Designing a minibinder against a winged helix DNA-binding protein

A phenylalanine on a strand marks this site on a winged helix DNA-binding protein from Alphaproteobacteria, with a proline-bearing loop on one side and an acidic loop on the other. All structures here are predicted, and every outcome is a computed judgment of the modelled interface, not a measurement.

Target sequence: MSGEPLKKAQESAAESPRALRDLIGYHLKRASAWDLHNANAALEAAGVRTVPMSVLLTITEKPGISSAEICRILRMQRANIVPVLAELEARGLFLREADPDDNRIQRLFPTAKGREEAQRMLGLISAHEERMLAGLTMAERDELRRMLAIIWREDGEG

Starting binder, 66 residues: MMTRDERSNLVVRLRFKGYSKPEVRAILRELFGADVEEAVEAGLELTSNPYFEAFVERNQRRRRRR

Co-folded model of the target and the binder:
């Protein structure tokens, strides 16, 4: 009795065609989707949302930044940053102080708690990347980073 | 009573207003006694950023003109 030729054919038919699997772009798309899915899962499990995280990281890197400047850097609408800042402030993650040269401007500073939270958030991203790349040596990771950067920094001029 | 974190936040606010590091230490010691060095160091670490230091320098000049 032959094994299960129909069952094996059905399993082979469920796989992507070999011609597609030979393309580097096929693997880039699948790796990117896997990366995004698992990174989001790690952040969600820790209660971290991407926009508040980005705002806090910006404040920690540029102490004294204004909300207008954050919106410009992160390409956010001014109205959309208000609830984000309210959330972060309620958690004690940053301070605000009026600019002495223009008291309409509020300057934003990380607290010690905010710096610790920013480091925790960055740690979650780093831990996810380590798990994703665990099958690669450090040399292979460095080479992959270099090759991917070549691909996306294309200037379009021949 | 201010916690250590709240004291480090005061360090940041005073530095932003243009007080020098020795002035900040003196103020915190006057307010809270000799046991403030962890809070002072934590706050100074938060302010050891070139972006922040530019505000400190601007505001020191502003404060001294008054």
């Amino acid at each position: 009795m032959s094994g299960e030729p129909l069952k094996k054919a059905q399993e082979s038919a469920a796989e992507s065609p070999r011609a597609l699997r030979d393309l580097i772009g096929y693997h880039l798309k699948r790796a990117s989707a896997w990366d995004l899915h698992n990174a989001n899962a790690a952040l969600e499990a820790a209660g971290v949302r991407t926009v508040p995280m980005s705002v806090l990281l910006t404040i920690t890197e540029k102490p004294g930044i204004s909300s207008a400047e954050i919106c410009r850097i992160l390409r956010m609408q001014r109205a959309n940053i208000v609830p984000v800042l309210a959330e972060l402030e309620a958690r004690g993650l940053f301070l605000r102080e009026a600019d002495p040269d223009d008291n309409r401007i509020q300057r934003l500073f990380p607290t010690a708690k905010g710096r610790e939270e920013a480091q925790r958030m960055l740690g979650l991203i780093s831990a996810h990347e380590e798990r994703m790349l665990a099958g690669l040596t450090m040399a292979e990771r460095d080479e992959l980073r270099r090759m991917l950067a070549i691909i996306w920094r294309e200037d379009g001029e021949g | 009573m201010m916690t250590r974190d709240e004291r480090s936040n005061l360090v940041v606010r005073l530095r932003f207003k243009g007080y020098s590091k020795p002035e900040v230490r003196a103020i915190l010691r006057e307010l809270f006694g000799a046991d403030v060095e962890e809070a002072v160091e934590a706050g100074l670490e938060l302010t050891s950023n070139p972006y922040f230091e530019a505000f400190v320098e601007r505001n020191q000049r502003r404060r001294r003109r008054r």

That phenylalanine is the target's F109, against which the binder sets V12 and F16 from helix 1 and F52 from helix 4. Helix 4 also reaches both target loops, around P63 and D99–D101, while helix 3 lies near target A112 and R115. All mutations are in the binder. Each variant is built on and compared with the working design, the best so far, which is initially the starting binder.

The first variant combines F16→L and Y51→I. F16 rests against target E97, P100, R107 and F109, while Y51 covers target K62–I65 and hydrogen-bonds to E69. Computed binding goes down sharply, and no reliable bound arrangement emerges. Smaller aliphatic side chains probably cannot cover the same surface as the rings, though the two effects cannot be separated.

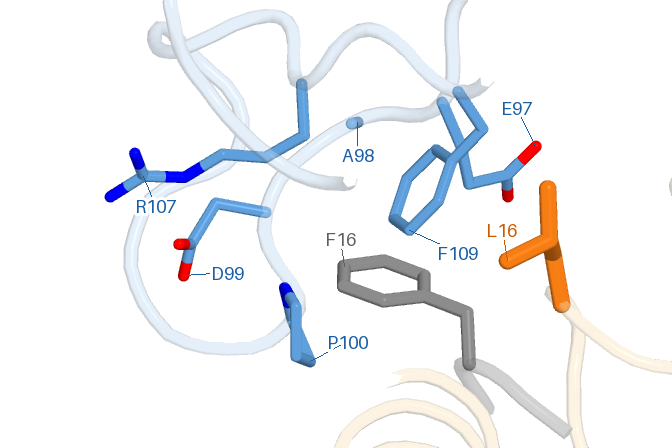
F16→L beside target E97, P100, R107 and F109, with the old side chain gray, the new one orange and target residues blue. The close-ups each come from a single predicted structure, whose polar contacts are dashed; the text follows the consensus of the predictions, so the two can differ.

The next variant carries F16→Y, Y51→E and N49→T. Besides the two rings, this alters a loop asparagine that touches target P63 and hydrogen-bonds to the backbone of E61. It is inferior by the score. Y16 gains a hydrogen bond to the target's A98 backbone but leaves P100 and R107, and T49 and E51 only graze P63. The new bond apparently does not repay the lost packing.

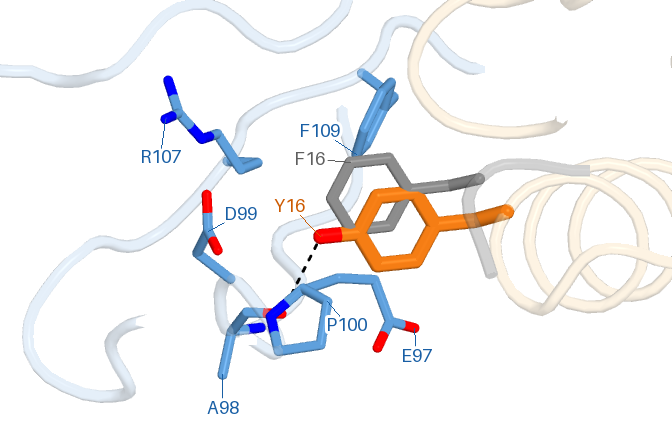
F16→Y with target E97, A98, P100, R107 and F109.

F16→Y returns at the position over target F109, now with R29→E in helix 2, which has no lasting target contact. The pair is predicted to destabilize the complex. Y16 keeps target E97, P100 and F109 but again misses R107, and binder R13 loses its backbone hydrogen bond. The added hydroxyl may shift helix 1, although the charge reversal could also contribute.

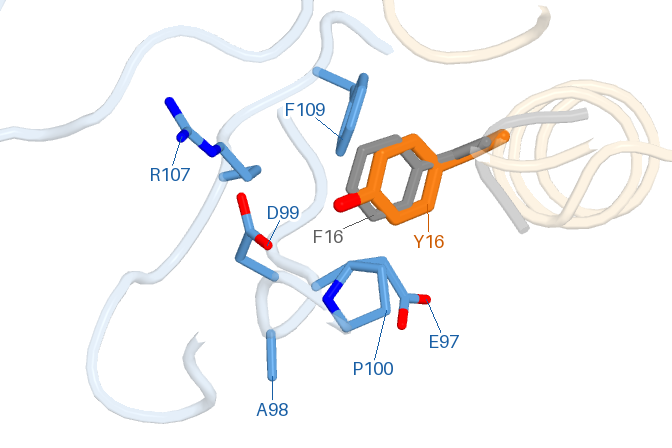
F16→Y among target E97, P100, R107 and F109.

E45→G and L46→Q in helix 3 come with R58→S in helix 4. E45 brushes target R115, L46 lies against T111, A112 and R115, and R58 forms salt bridges with D99 and D101. The variant is far inferior by the score, with no dependable placement on the target. Plausibly it gives up a hydrophobic patch and a charge pairing together, while glycine loosens the helix.

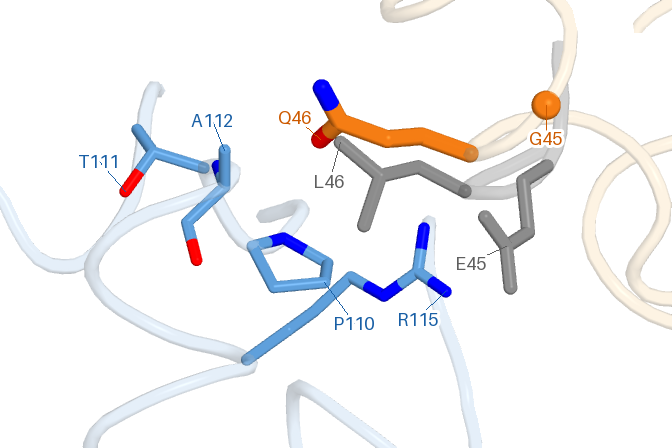
L46→Q and E45→G near target T111, A112 and R115.

Another variant joins R13→E to F16→L and Y51→L, at the rings over target F109 and P63. R13 touches target L95, hydrogen-bonds to the R96 backbone and pairs with E97. Computed binding falls steeply, and the model cannot settle on a complex. A glutamate facing E97 would be expected to repel it, compounding the loss of both rings.

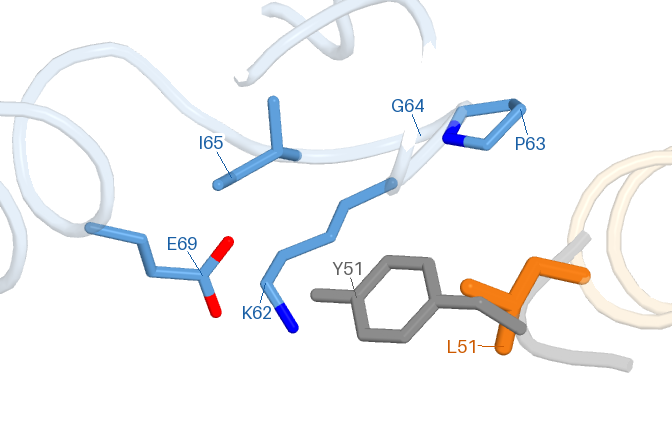
Y51→L beside target K62–I65 and E69.

R7→K, N9→D and F55→R come next. R7 makes no regular contact, N9 sits against target L95 and T111, and F55 against G64 and R107. These mutations are predicted to destabilize the complex greatly. D9 finds a salt bridge with target R115 and a hydrogen bond to the A112 backbone, and R55 pairs with E69 but lies near the like-charged R107. Meanwhile binder R13 leaves L95 and R96, and F16 leaves E97. The new charge pairs seem to draw helix 1 out of register with the strand.

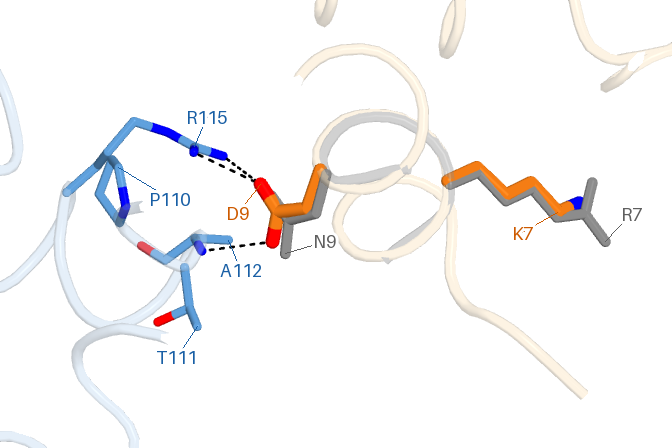
N9→D and R7→K near target T111, A112 and R115, with the old binder laid onto the new pose.

The following variant has S8→D, K17→E and Y51→M. S8 skims target A112, K17 forms a salt bridge with E97, and Y51 lies along the P63 loop. It is much inferior by the score, and its position on the target is uncertain. Likely costs include a negative charge facing E97 and a flexible methionine in place of a flat ring.

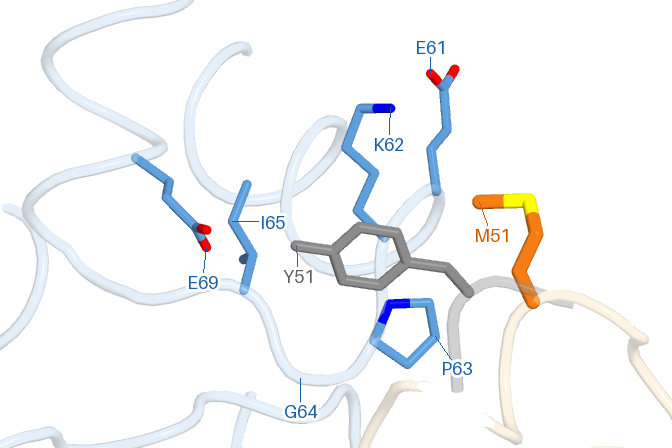
Y51→M by target K62–I65 and E69, with the variant laid onto the earlier design's pose.

E45→A removes a glancing contact with target R115, and R58→Q replaces the arginine paired with D99 and D101. Computed binding goes down. A45 makes no steady contact, Q58 hardly reaches D101, and binder N9 slips off T111. The lost salt bridges are the likelier cause, since neutral glutamine cannot offset the acidic loop's charge.

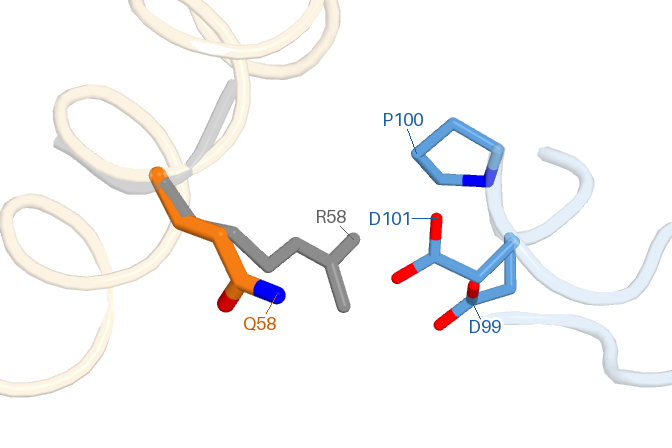
R58→Q opposite target D99, P100 and D101.

R58→Y and R62→E alter both binder arginines at that loop. R62 touches target P100, hydrogen-bonds to its backbone and shares D101 with R58. The variant is predicted to destabilize the complex severely, and no convincing docked structure appears. Attraction to the aspartates has presumably turned into repulsion.

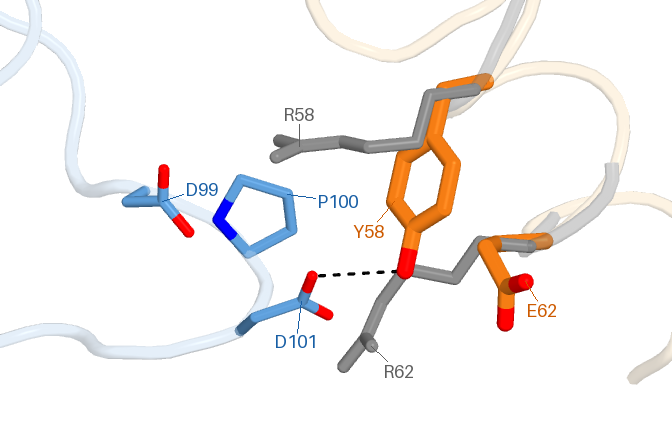
R58→Y and R62→E facing target D99, P100 and D101.

N49→T, at the loop residue beside target E61 and P63, is now paired with E57→R, at a helix 4 position with no steady contact. This variant is superior by the score and becomes the working design. T49 loses the backbone hydrogen bond and touches E61 and P63 only lightly, and R57 stays off the target. The contacts do not explain the gain, though extra positive charge may suit this acidic site.

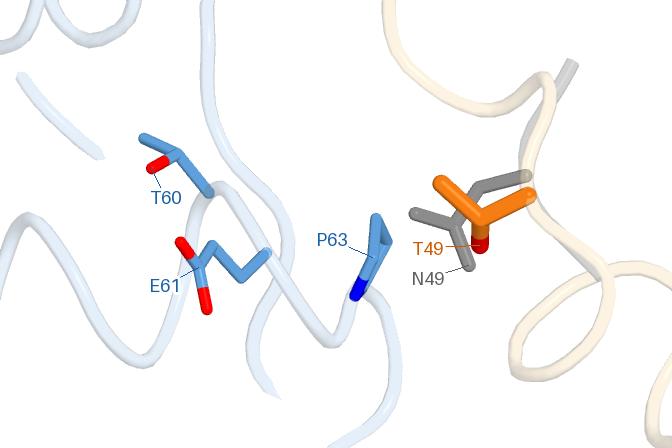
N49→T next to target T60, E61 and P63.

With T49 and R57 in place, the next mutations are F16→D, T47→L and F52→V. F16 lies against target E97, D99, P100, R107 and F109, T47 grazes P63, and F52 spans P63 and F109. Computed binding drops heavily, leaving no trustworthy model of the complex. Aspartate would put a charge among the target's acids, and valine is probably too short to span the gap F52 fills.

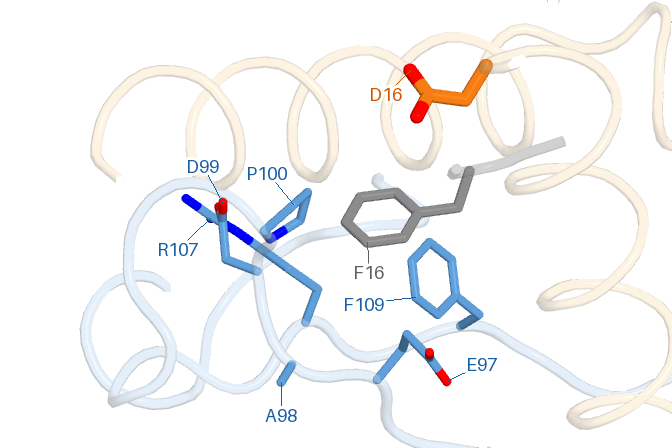
F16→D among target E97, D99, P100, R107 and F109, with the variant laid onto the earlier design's pose.

F32→N, F55→I and R57→E follow. Of these positions only F55 steadily touches the target, at G64 and R107. The variant is far inferior by the score, with no clear binding mode. Losing F32 may disturb the binder's own fold, β-branched isoleucine may sit poorly in helix 4, and R57→E undoes part of the previous accepted change. None can be singled out.

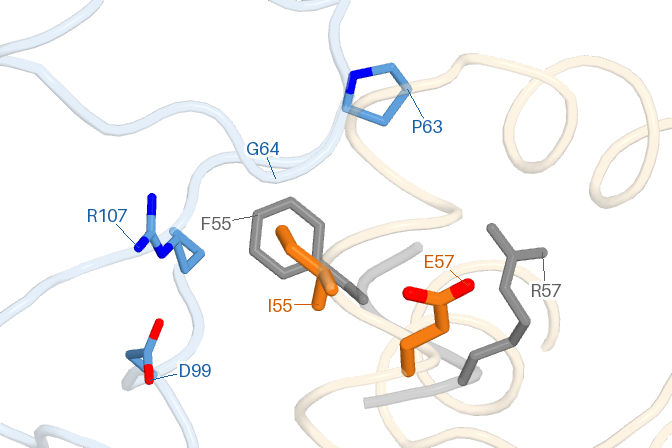
F55→I and R57→E near target G64, D99 and R107.

R58→H, N59→M and R62→L rework the face of helix 4 where both arginines pair with the target's acidic loop and N59 brushes P100. They are predicted to destabilize the complex strongly, and the binder finds no definite seat. Histidine is mostly neutral and the other two are hydrophobic, so the aspartates probably go without partners.

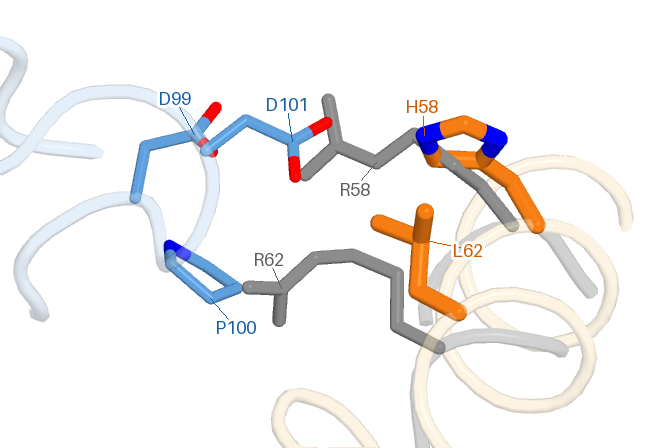
R58→H and R62→L at target D99, P100 and D101, with the variant laid onto the earlier design's pose.

R13→I replaces the arginine contacting target L95, R96 and E97, and T49→D replaces a light contact with E61 and P63. Computed binding goes far down, with no credible pose. Isoleucine can supply neither the salt bridge nor the side-chain hydrogen bond, and aspartate may be repelled by E61.

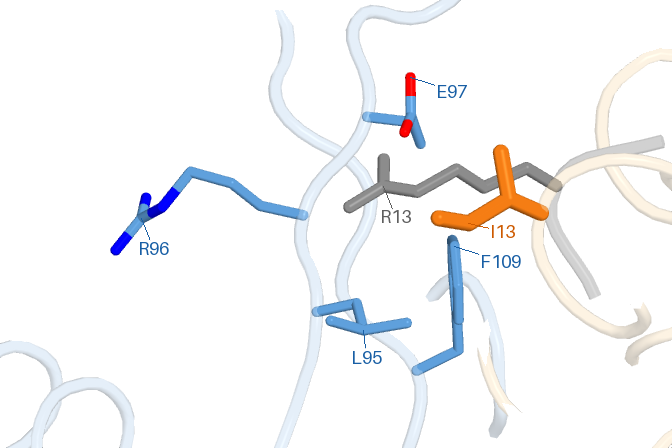
R13→I beside target L95, R96, E97 and F109.

V12→I, K17→R and F55→L change residues that touch target F109, pair with E97, and rest on G64 and R107, respectively. Together they are predicted to stabilize the complex, and all three enter the working design. I12 reaches L95 as well as F109, R17 keeps the salt bridge, and L55 retains only G64, while binder T47 settles against P63. Fuller hydrophobic packing is a plausible reason, though no mutation is isolated. Position 55 evidently can do without a ring.

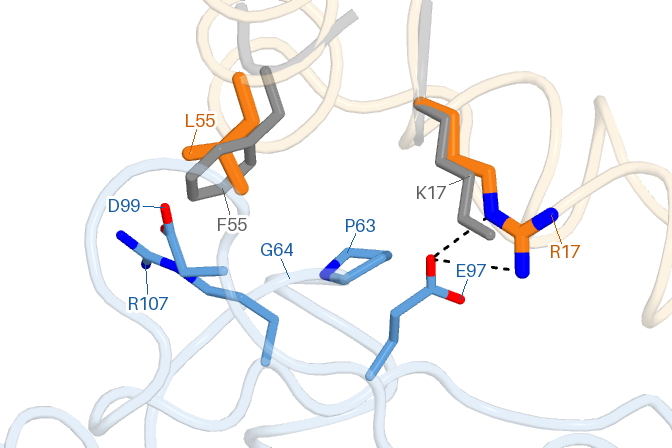
F55→L and K17→R with target G64, E97 and R107.

On this background come F16→W, E45→D and L46→D. F16 still sits over target F109, E45 now forms a salt bridge with R115, and L46 covers T111, A112 and R115. The result is much inferior by the score, and the predicted placement is unreliable. Tryptophan may be too bulky, and the short aspartates give up nonpolar contact while favoring a helix less.

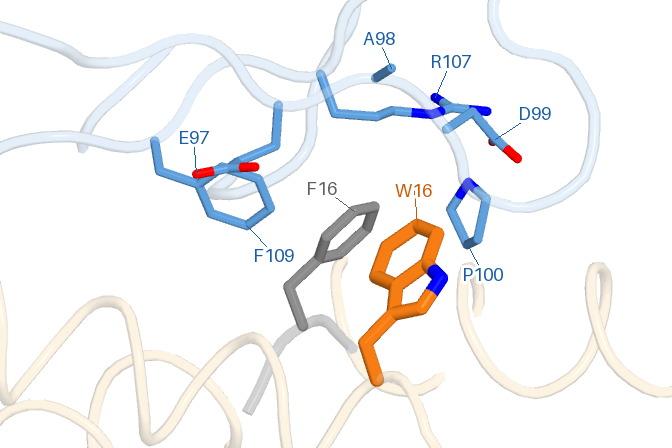
F16→W among target E97, P100, R107 and F109.

F16→V shrinks the ring between target P100 and F109, and L55→N makes the residue on G64 polar. Computed binding goes down markedly, and no well-defined complex forms in the model. Valine probably leaves a cavity, while asparagine offers little nonpolar surface to the glycine.

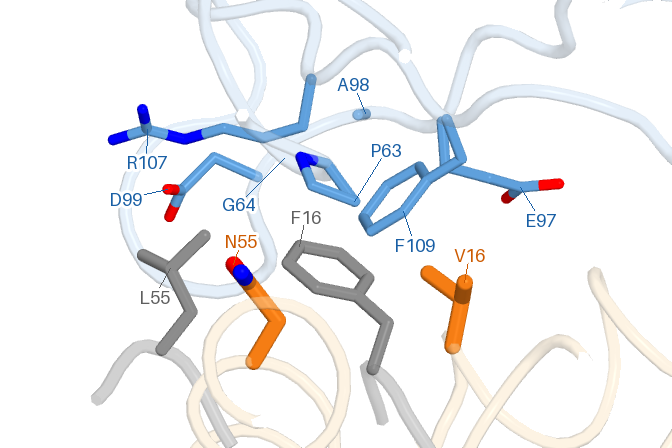
F16→V and L55→N with target G64, E97, R107 and F109.

L28→M and A42→L alter helix 2 and helix 3 positions without steady target contact, and T47→V alters a residue lying against target P63. Computed binding goes up, and the working design takes all three. L42 now reaches target A112, V47 stays on P63, and M28 remains off the interface. Binder D5 and N59 also come to rest on A112 and P100. The gain may reflect wider nonpolar coverage, including a methyl in place of threonine's hydroxyl beside the proline.

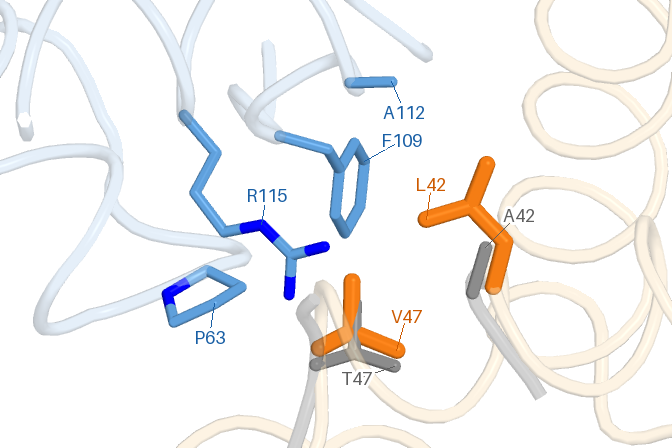
T47→V and A42→L near target P63, F109, A112 and R115.

This is the best design overall, far superior to the start by the score, with a confidently predicted interface. It carries V12→I, K17→R, L28→M, A42→L, T47→V, N49→T, F55→L and E57→R.

Final sequence: MMTRDERSNLVIRLRFRGYSKPEVRAIMRELFGADVEEAVELGLELVSTPYFEALVRRNQRRRRRR

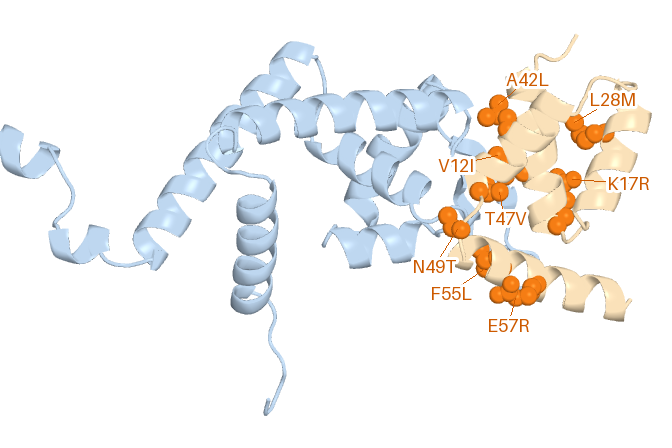
The whole final complex, with the target pale blue, the binder pale orange and side chains that differ from the start as orange spheres.

The predictions favor a hydrophobic center flanked by positive charges, although mutations always came in groups, so individual roles are inferred. The center uses phenylalanines at binder 16 and 52 on target F109, isoleucine at 12 reaching L95, and tyrosine at 51 along the P63 loop. Every variant replacing F16, Y51 or F52 fares worse, even with another ring at 16. Around them, the favored side chains are aliphatic: leucines at 42 and 46 by target A112, valine at 47 on P63, and leucine at 55 on G64.

At the edges, the predictions favor arginine at binder 13 and a basic residue at 17 for target E97, and arginines at 58 and 62 for the D99–D101 loop, with E45 opposite target R115. They disfavor acids facing the target's acids, neutral replacements for those arginines, polar residues at 46 or 55, and new salt bridges gained at the expense of existing packing.